# Shaping a minibinder against a Sphingobium DUF2501 protein

The target is a DUF2501 domain-containing protein from Sphingobium, possibly just one domain of it. Its binding site combined a methionine-bearing helical face, short strands and neighboring loops, bordered by lysines.

Target sequence: MFRPILATSLILLAAGAGTAQLPSIVGMGADNAAGVLGYCVKNRLVDATSANAVLDKLNKKPGVKGSGAFKSGETGIIHAGKKDISLDSLKGDAKGKMCSMVLKQSASLL

Starting binder, 78 residues: NPIADEALDYIEELRALAKEPLGPEEERDRLLLIVILAIIAISKENNASSRQLRSVIRRVASKKGFAYEEVAEFFPDD

Structure prediction before any mutation:
Amino acid sequence: MFRPILATSLILLAAGAGTAQLPSIVGMGADNAAGVLGYCVKNRLVDATSANAVLDKLNKKPGVKGSGAFKSGETGIIHAGKKDISLDSLKGDAKGKMCSMVLKQSASLL
Amino acid sequence: NPIADEALDYIEELRALAKEPLGPEEERDRLLLIVILAIIAISKENNASSRQLRSVIRRVASKKGFAYEEVAEFFPDD
Repeated sequence: MFRPILATSLILLAAGAGTAQLPSIVGMGADNAAGVLGYCVKNRLVDATSANAVLDKLNKKPGVKGSGAFKSGETGIIHAGKKDISLDSLKGDAKGKMCSMVLKQSASLL
Repeated sequence: NPIADEALDYIEELRALAKEPLGPEEERDRLLLIVILAIIAISKENNASSRQLRSVIRRVASKKGFAYEEVAEFFPDD
């Protein structure tokens, strides 16, 4: 009966790897925030060096890269709790200010 | 002002989701971002006119301890 006990111990370690405990950034999950930062870098709305450093750390968190919320963030959609906001709906300098605020908040939570 | 009241309610909903403790300067920055996001979402849902949006910004900024200009700079000019 030794294998079930050892497997249970390994499963307990793996069970702590869920995405449910990711920090929320202003109501955005870390996955959406990473996607939004990607949008910001692609559109040259933030400093790419600073944003990619934060992105590299966020993308290492389990369940972040490849999620639906990550993909929607890459298109400029912010998941603010239950409501979605499009960065494309903002004027140009407001987009950059928003991107900088998301970057600052994401960095503060790492 | 029912749009501003709705935005204030949604700000509290977003604050409840963003529980990670921060220093006081960073908490102010987080609150500002929450305020901006809530005003965008609620004003869009209500099809707020430019006049209504300015009224919402004024009331919400005052209630949350921001200057009007700190919030208004994220929105289109009149």

Every structure and binding outcome here came from computation, with nothing measured experimentally. Each step mutated the template, the best design so far, which stayed in place unless a variant outperformed it.

## The binder's flanks and the target's loops

The first step, I42E+F74K, replaced an isoleucine touching target Lys83 and a phenylalanine lying against target Lys97 and Met101. The modelled interface deteriorated severely. No reliable pose emerged, so contacts could not explain why, though both mutations put charges in place of hydrophobic packing.

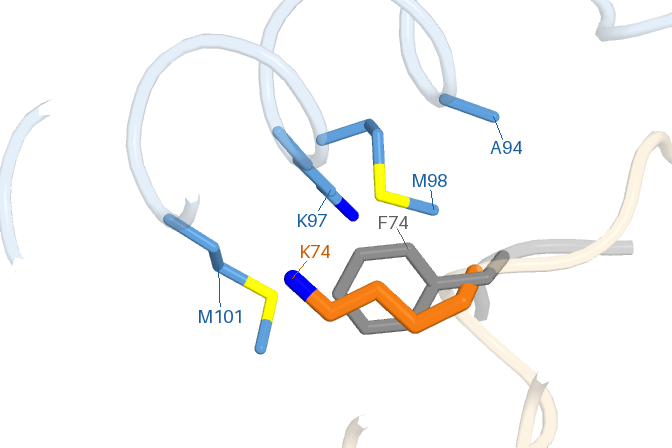
F74K, overlaid on the template's pose near target Lys97, Met98 and Met101, with the old side chain gray, the new orange and target residues blue. Each close-up shows one of several predicted models, with close polar atoms joined by dashes; the text follows the consensus of the predictions, so the two can differ.

L14N+I34M changed residues resting on target Ala80 and Val26, respectively. The pair was predicted to be neutral. Binder Met34 still met Val26 while Asn14 only grazed the target, perhaps offset by a new salt bridge from binder Glu13 to target Lys82.

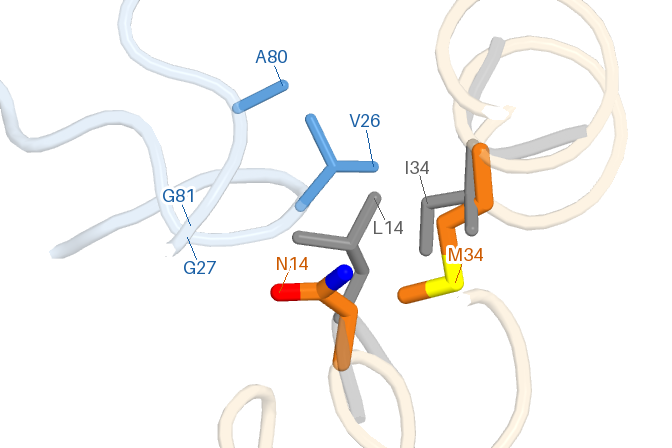
L14N+I34M near target Val26, Gly27, Ala80 and Gly81.

A18E lengthened a loop residue that brushed target Ser24, Val26 and Gly27. The modelled interface was about as good as before. The glutamate barely reached Val26, apparently adding little.

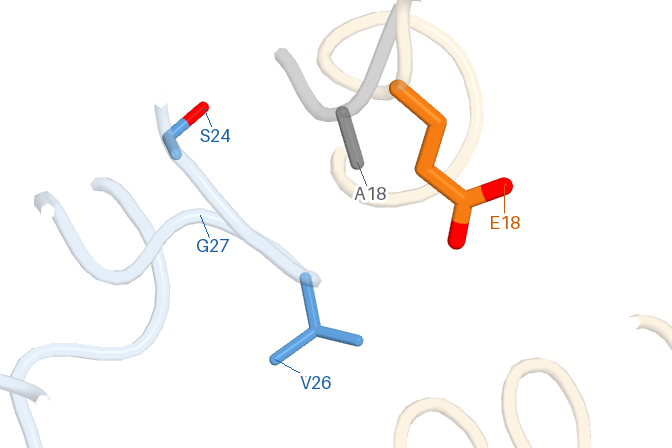
A18E beside target Ser24, Val26 and Gly27.

## Around the methionine patch

L33W enlarged a helix 2 residue seated against target Val26, Met101 and Gln105. It was predicted to be deleterious. Tryptophan additionally reached target Ile25, Met28, Met98 and Val102, but binder Tyr10 lost hydrogen bonds to the backbone of target Lys82 and Lys83. The bulky ring may have shifted the binder.

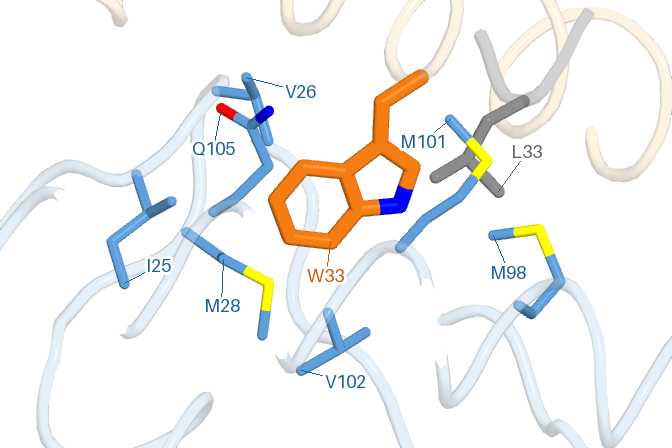
L33W among target Ile25, Met28, Met98, Met101 and Val102.

L14Q revisited the helix 1 leucine on target Ala80. The modelled interface deteriorated. Glutamine made only glancing contacts, and the same Tyr10 bonds disappeared. Since asparagine had been tolerated alongside I34M, polarity alone seemed an insufficient explanation.

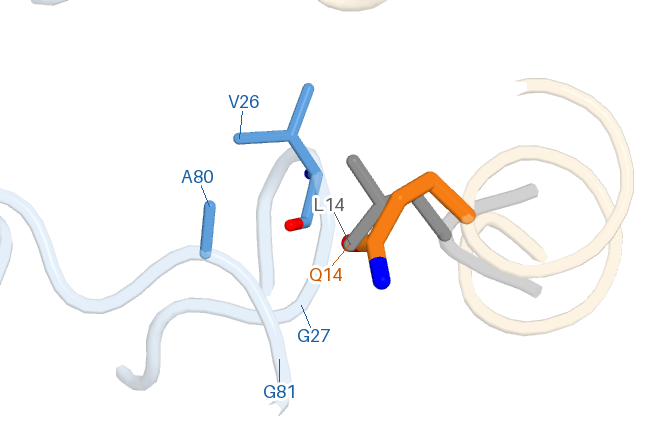
L14Q near target Val26, Ala80 and Gly81.

L33F put another aromatic in place of the leucine on target Val26, Met101 and Gln105. This was predicted to be beneficial and became the template. Phenylalanine contacted target Ile25, Met28, Met98, Met101, Val102 and Gln105 while Tyr10 kept its bonds. Smaller than tryptophan, it probably filled the hydrophobic patch without disturbing the far side of the interface.

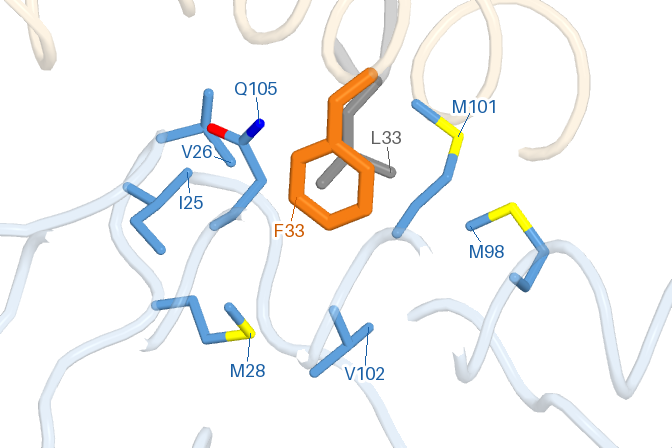
L33F among target Ile25, Met28, Met98, Met101 and Val102.

F33L+E45M removed that ring from the patch, along with a salt bridge to target Lys83. The prediction was strongly deleterious. Leucine lost target Ile25, Met28, Val102 and Gln105, and methionine hardly touched Lys83. Reversing the earlier gain probably explained part of the decline.

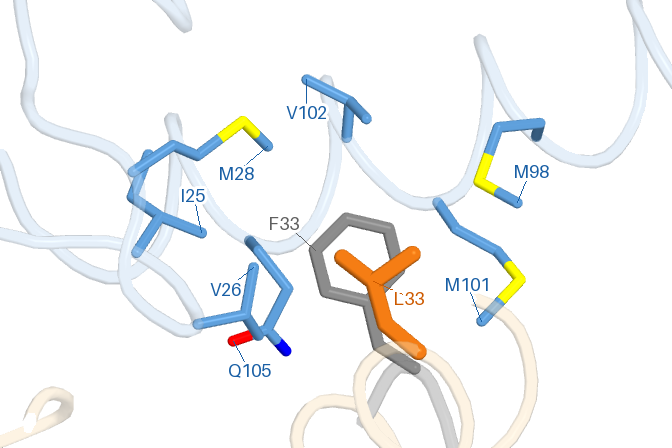
F33L among target Ile25, Val26, Met28, Met98 and Met101.

## The Ala80–Lys83 backbone and the helical face

Y10E+R30Q replaced the tyrosine hydrogen-bonded to the backbone of target Ala80, Lys82 and Lys83, plus an arginine skimming target Gln105. The modelled interface deteriorated. Binder Gln30 remained marginal, while Glu10 touched Lys83 without those bonds, the likelier cost.

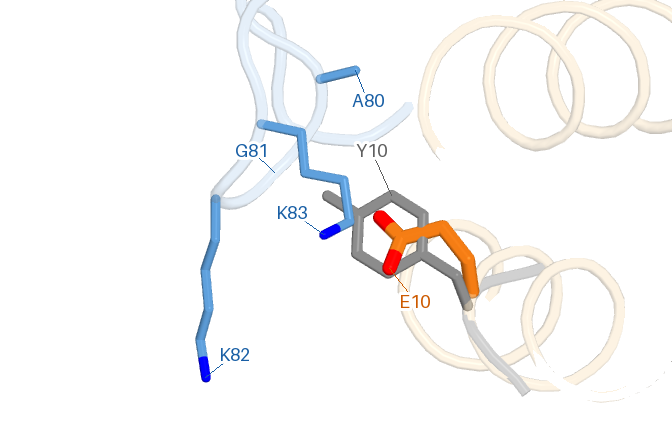
Y10E beside target Ala80, Gly81, Lys82 and Lys83.

Y10L changed only that backbone-bonding tyrosine. It was predicted to be deleterious. Leucine still lay against target Lys83 but could not hydrogen-bond through its side chain, suggesting that packing alone was insufficient.

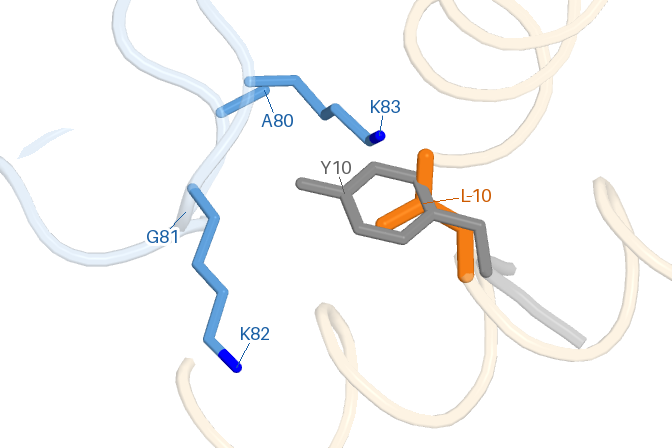
Y10L beside target Ala80, Lys82 and Lys83.

L32F+F33D altered a leucine on target Met101 and the adjacent ring in the methionine patch. The modelled interface deteriorated sharply. Binder Phe32 found no stable contact, and Asp33 retained only Met101. A short, charged side chain was probably ill-suited to this greasy surface.

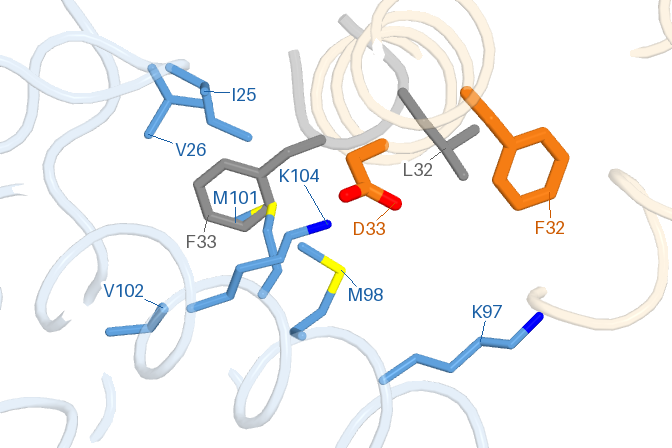
L32F+F33D near target Ile25, Met98, Met101 and Val102.

Y10H+F74I exchanged the backbone-bonding tyrosine and the helix 4 ring spanning target Lys97, Met98 and Met101. Together they were predicted to be deleterious. Histidine kept only the bond to target Ala80, and isoleucine traded Met101 for target Ala94. Either loss could have mattered.

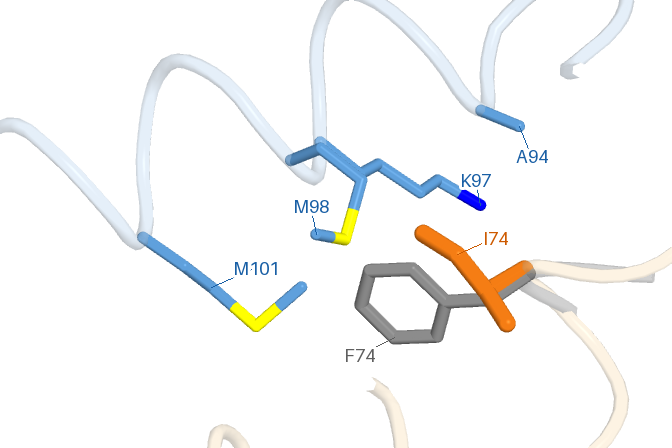
F74I near target Ala94, Lys97, Met98 and Met101.

## The lysine-rich rim

Y10F+D29K removed the tyrosine's hydroxyl and reversed the charge of an aspartate paired with target Lys104. The predicted effect was severely deleterious. Binder Phe10 still packed against target Lys83 but made no backbone bonds, and Lys29 lost the salt bridge, possibly repelled by Lys104. Their separate costs were unresolved.

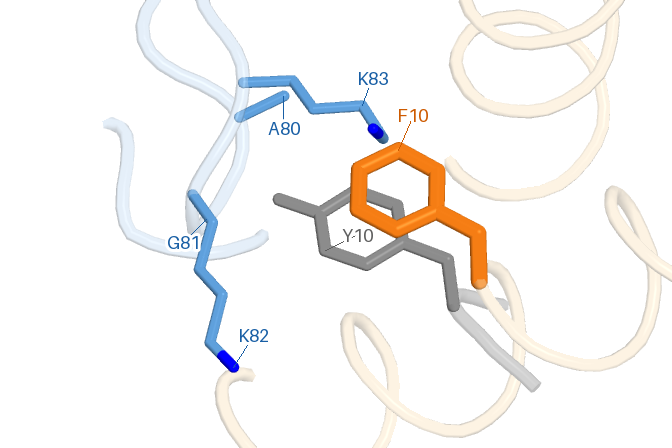
Y10F beside target Ala80, Lys82 and Lys83.

E45K reversed the charge of the helix 2 glutamate paired with target Lys83. It was predicted to be neutral. The new lysine scarcely touched Lys83, suggesting that this salt bridge contributed little, perhaps because water competed for the charges.

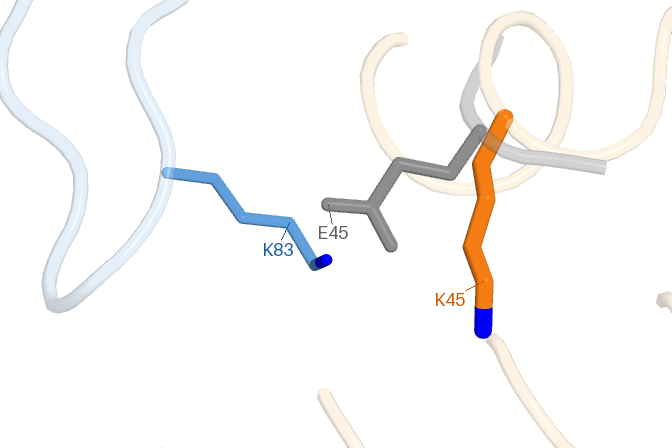
E45K beside target Lys83.

A18E+E73A changed an alanine grazing target Val26 and a glutamate salt-bridged to target Lys97. The modelled interface improved, and both mutations entered the template. Binder Glu18 now packed against target Ile25 and Val26 and hydrogen-bonded to the Val26 backbone, while Ala73 still touched Lys97. The new bond may have helped, but A18E alone had been neutral on an earlier template, so credit stayed with the pair.

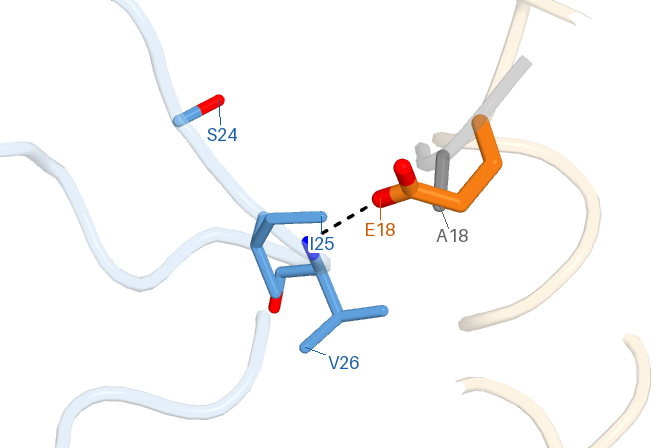
A18E beside target Ser24, Ile25 and Val26.

D29Y+R30I replaced the aspartate paired with target Lys104 and an arginine now resting on target Ile25. This was predicted to be highly deleterious. Binder Tyr29 touched Lys104 without a salt bridge, Ile30 lost Ile25, and Tyr10 lost its bonds to target Lys82 and Lys83, hinting at a wider shift.

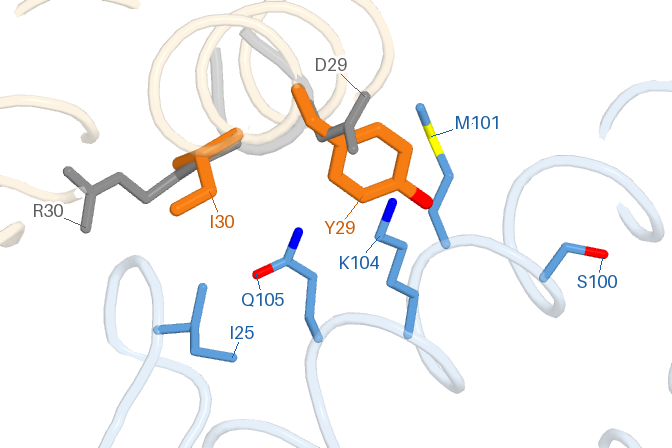
D29Y+R30I near target Ile25, Lys104 and Gln105.

D29N+R30S put small polar residues at the same contacts with target Lys104 and Ile25. The modelled interface deteriorated drastically. Asparagine touched Lys104 without charge pairing, serine missed Ile25, and the same Tyr10 bonds vanished. Charge at position 29, reach at 30, or both apparently mattered.

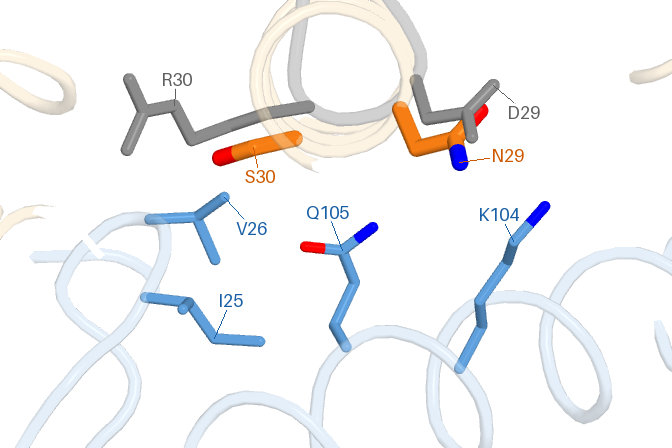
D29N+R30S near target Ile25, Lys104 and Gln105.

G23S+I42V changed a loop glycine with no steady target contact and trimmed the isoleucine on target Lys83. The pair was predicted to be beneficial and was carried forward. Binder Ser23 stayed clear of the target and Val42 barely met Lys83, so their own contacts explained little. The effect may have been indirect, as binder Arg30 gained a hydrogen bond to target Gln105 and Leu14 regained target Ala80.

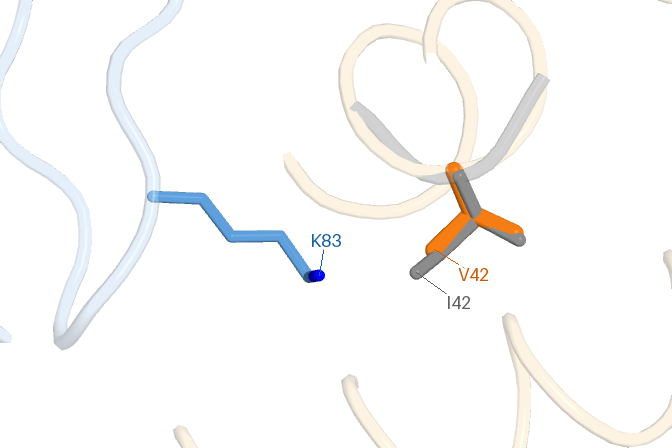
I42V beside target Lys83.

K44V+F74V replaced a lysine lacking stable contacts and the ring across target Lys97, Met98 and Met101. The modelled interface deteriorated. Binder Val44 grazed target Ser89, Val74 kept only Met101, and Tyr10 again lost its Lys82 and Lys83 bonds. Valine was probably too small to cover the helical face.

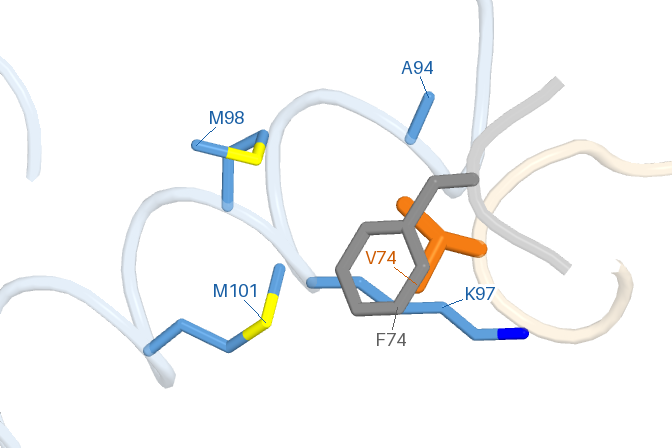
F74V near target Lys97, Met98 and Met101.

## The interface as a whole

The best design carried A18E+G23S+L33F+I42V+E73A. It had a confidently modelled interface and was predicted to be far better than the start.

Final binder: NPIADEALDYIEELRALEKEPLSPEEERDRLLFIVILAIIAVSKENNASSRQLRSVIRRVASKKGFAYEEVAAFFPDD

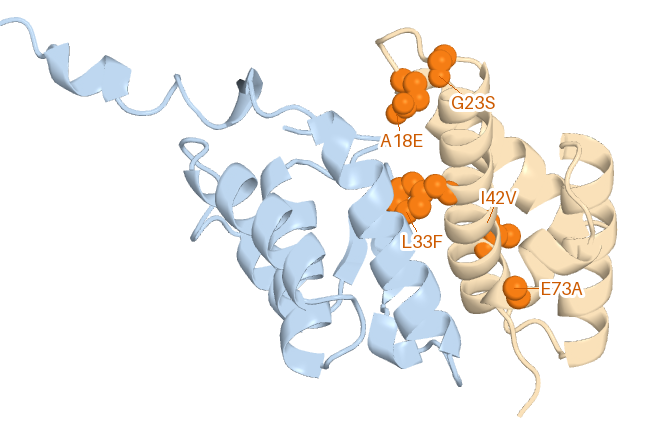
The final complex, with the target pale blue, the binder pale orange and side chains differing from the start as orange spheres.

The predictions favored phenylalanine at binder position 33, filling the patch around target Met28, Met98, Met101 and Val102, and tyrosine at 10, bonding to the backbone of target Ala80, Lys82 and Lys83. Between these anchors, binder Leu37, Ile40 and Ala41 supplied hydrophobic packing around target Ile85, though they were never varied.

Evidence from paired mutations also favored keeping binder Phe74 across the helical face, an acidic Asp29 opposite target Lys104, and a long, polar Arg30 reaching target Ile25 and Gln105. Binder Glu18, bonded to the target Val26 backbone, was favored together with Ala73. The salt bridges from positions 45 and 73 appeared dispensable.

The predictions argued against tryptophan or aspartate at 33, glutamine at 14, and replacing Tyr10. Extra contact in one place was no advantage when it came with lost backbone hydrogen bonds in another.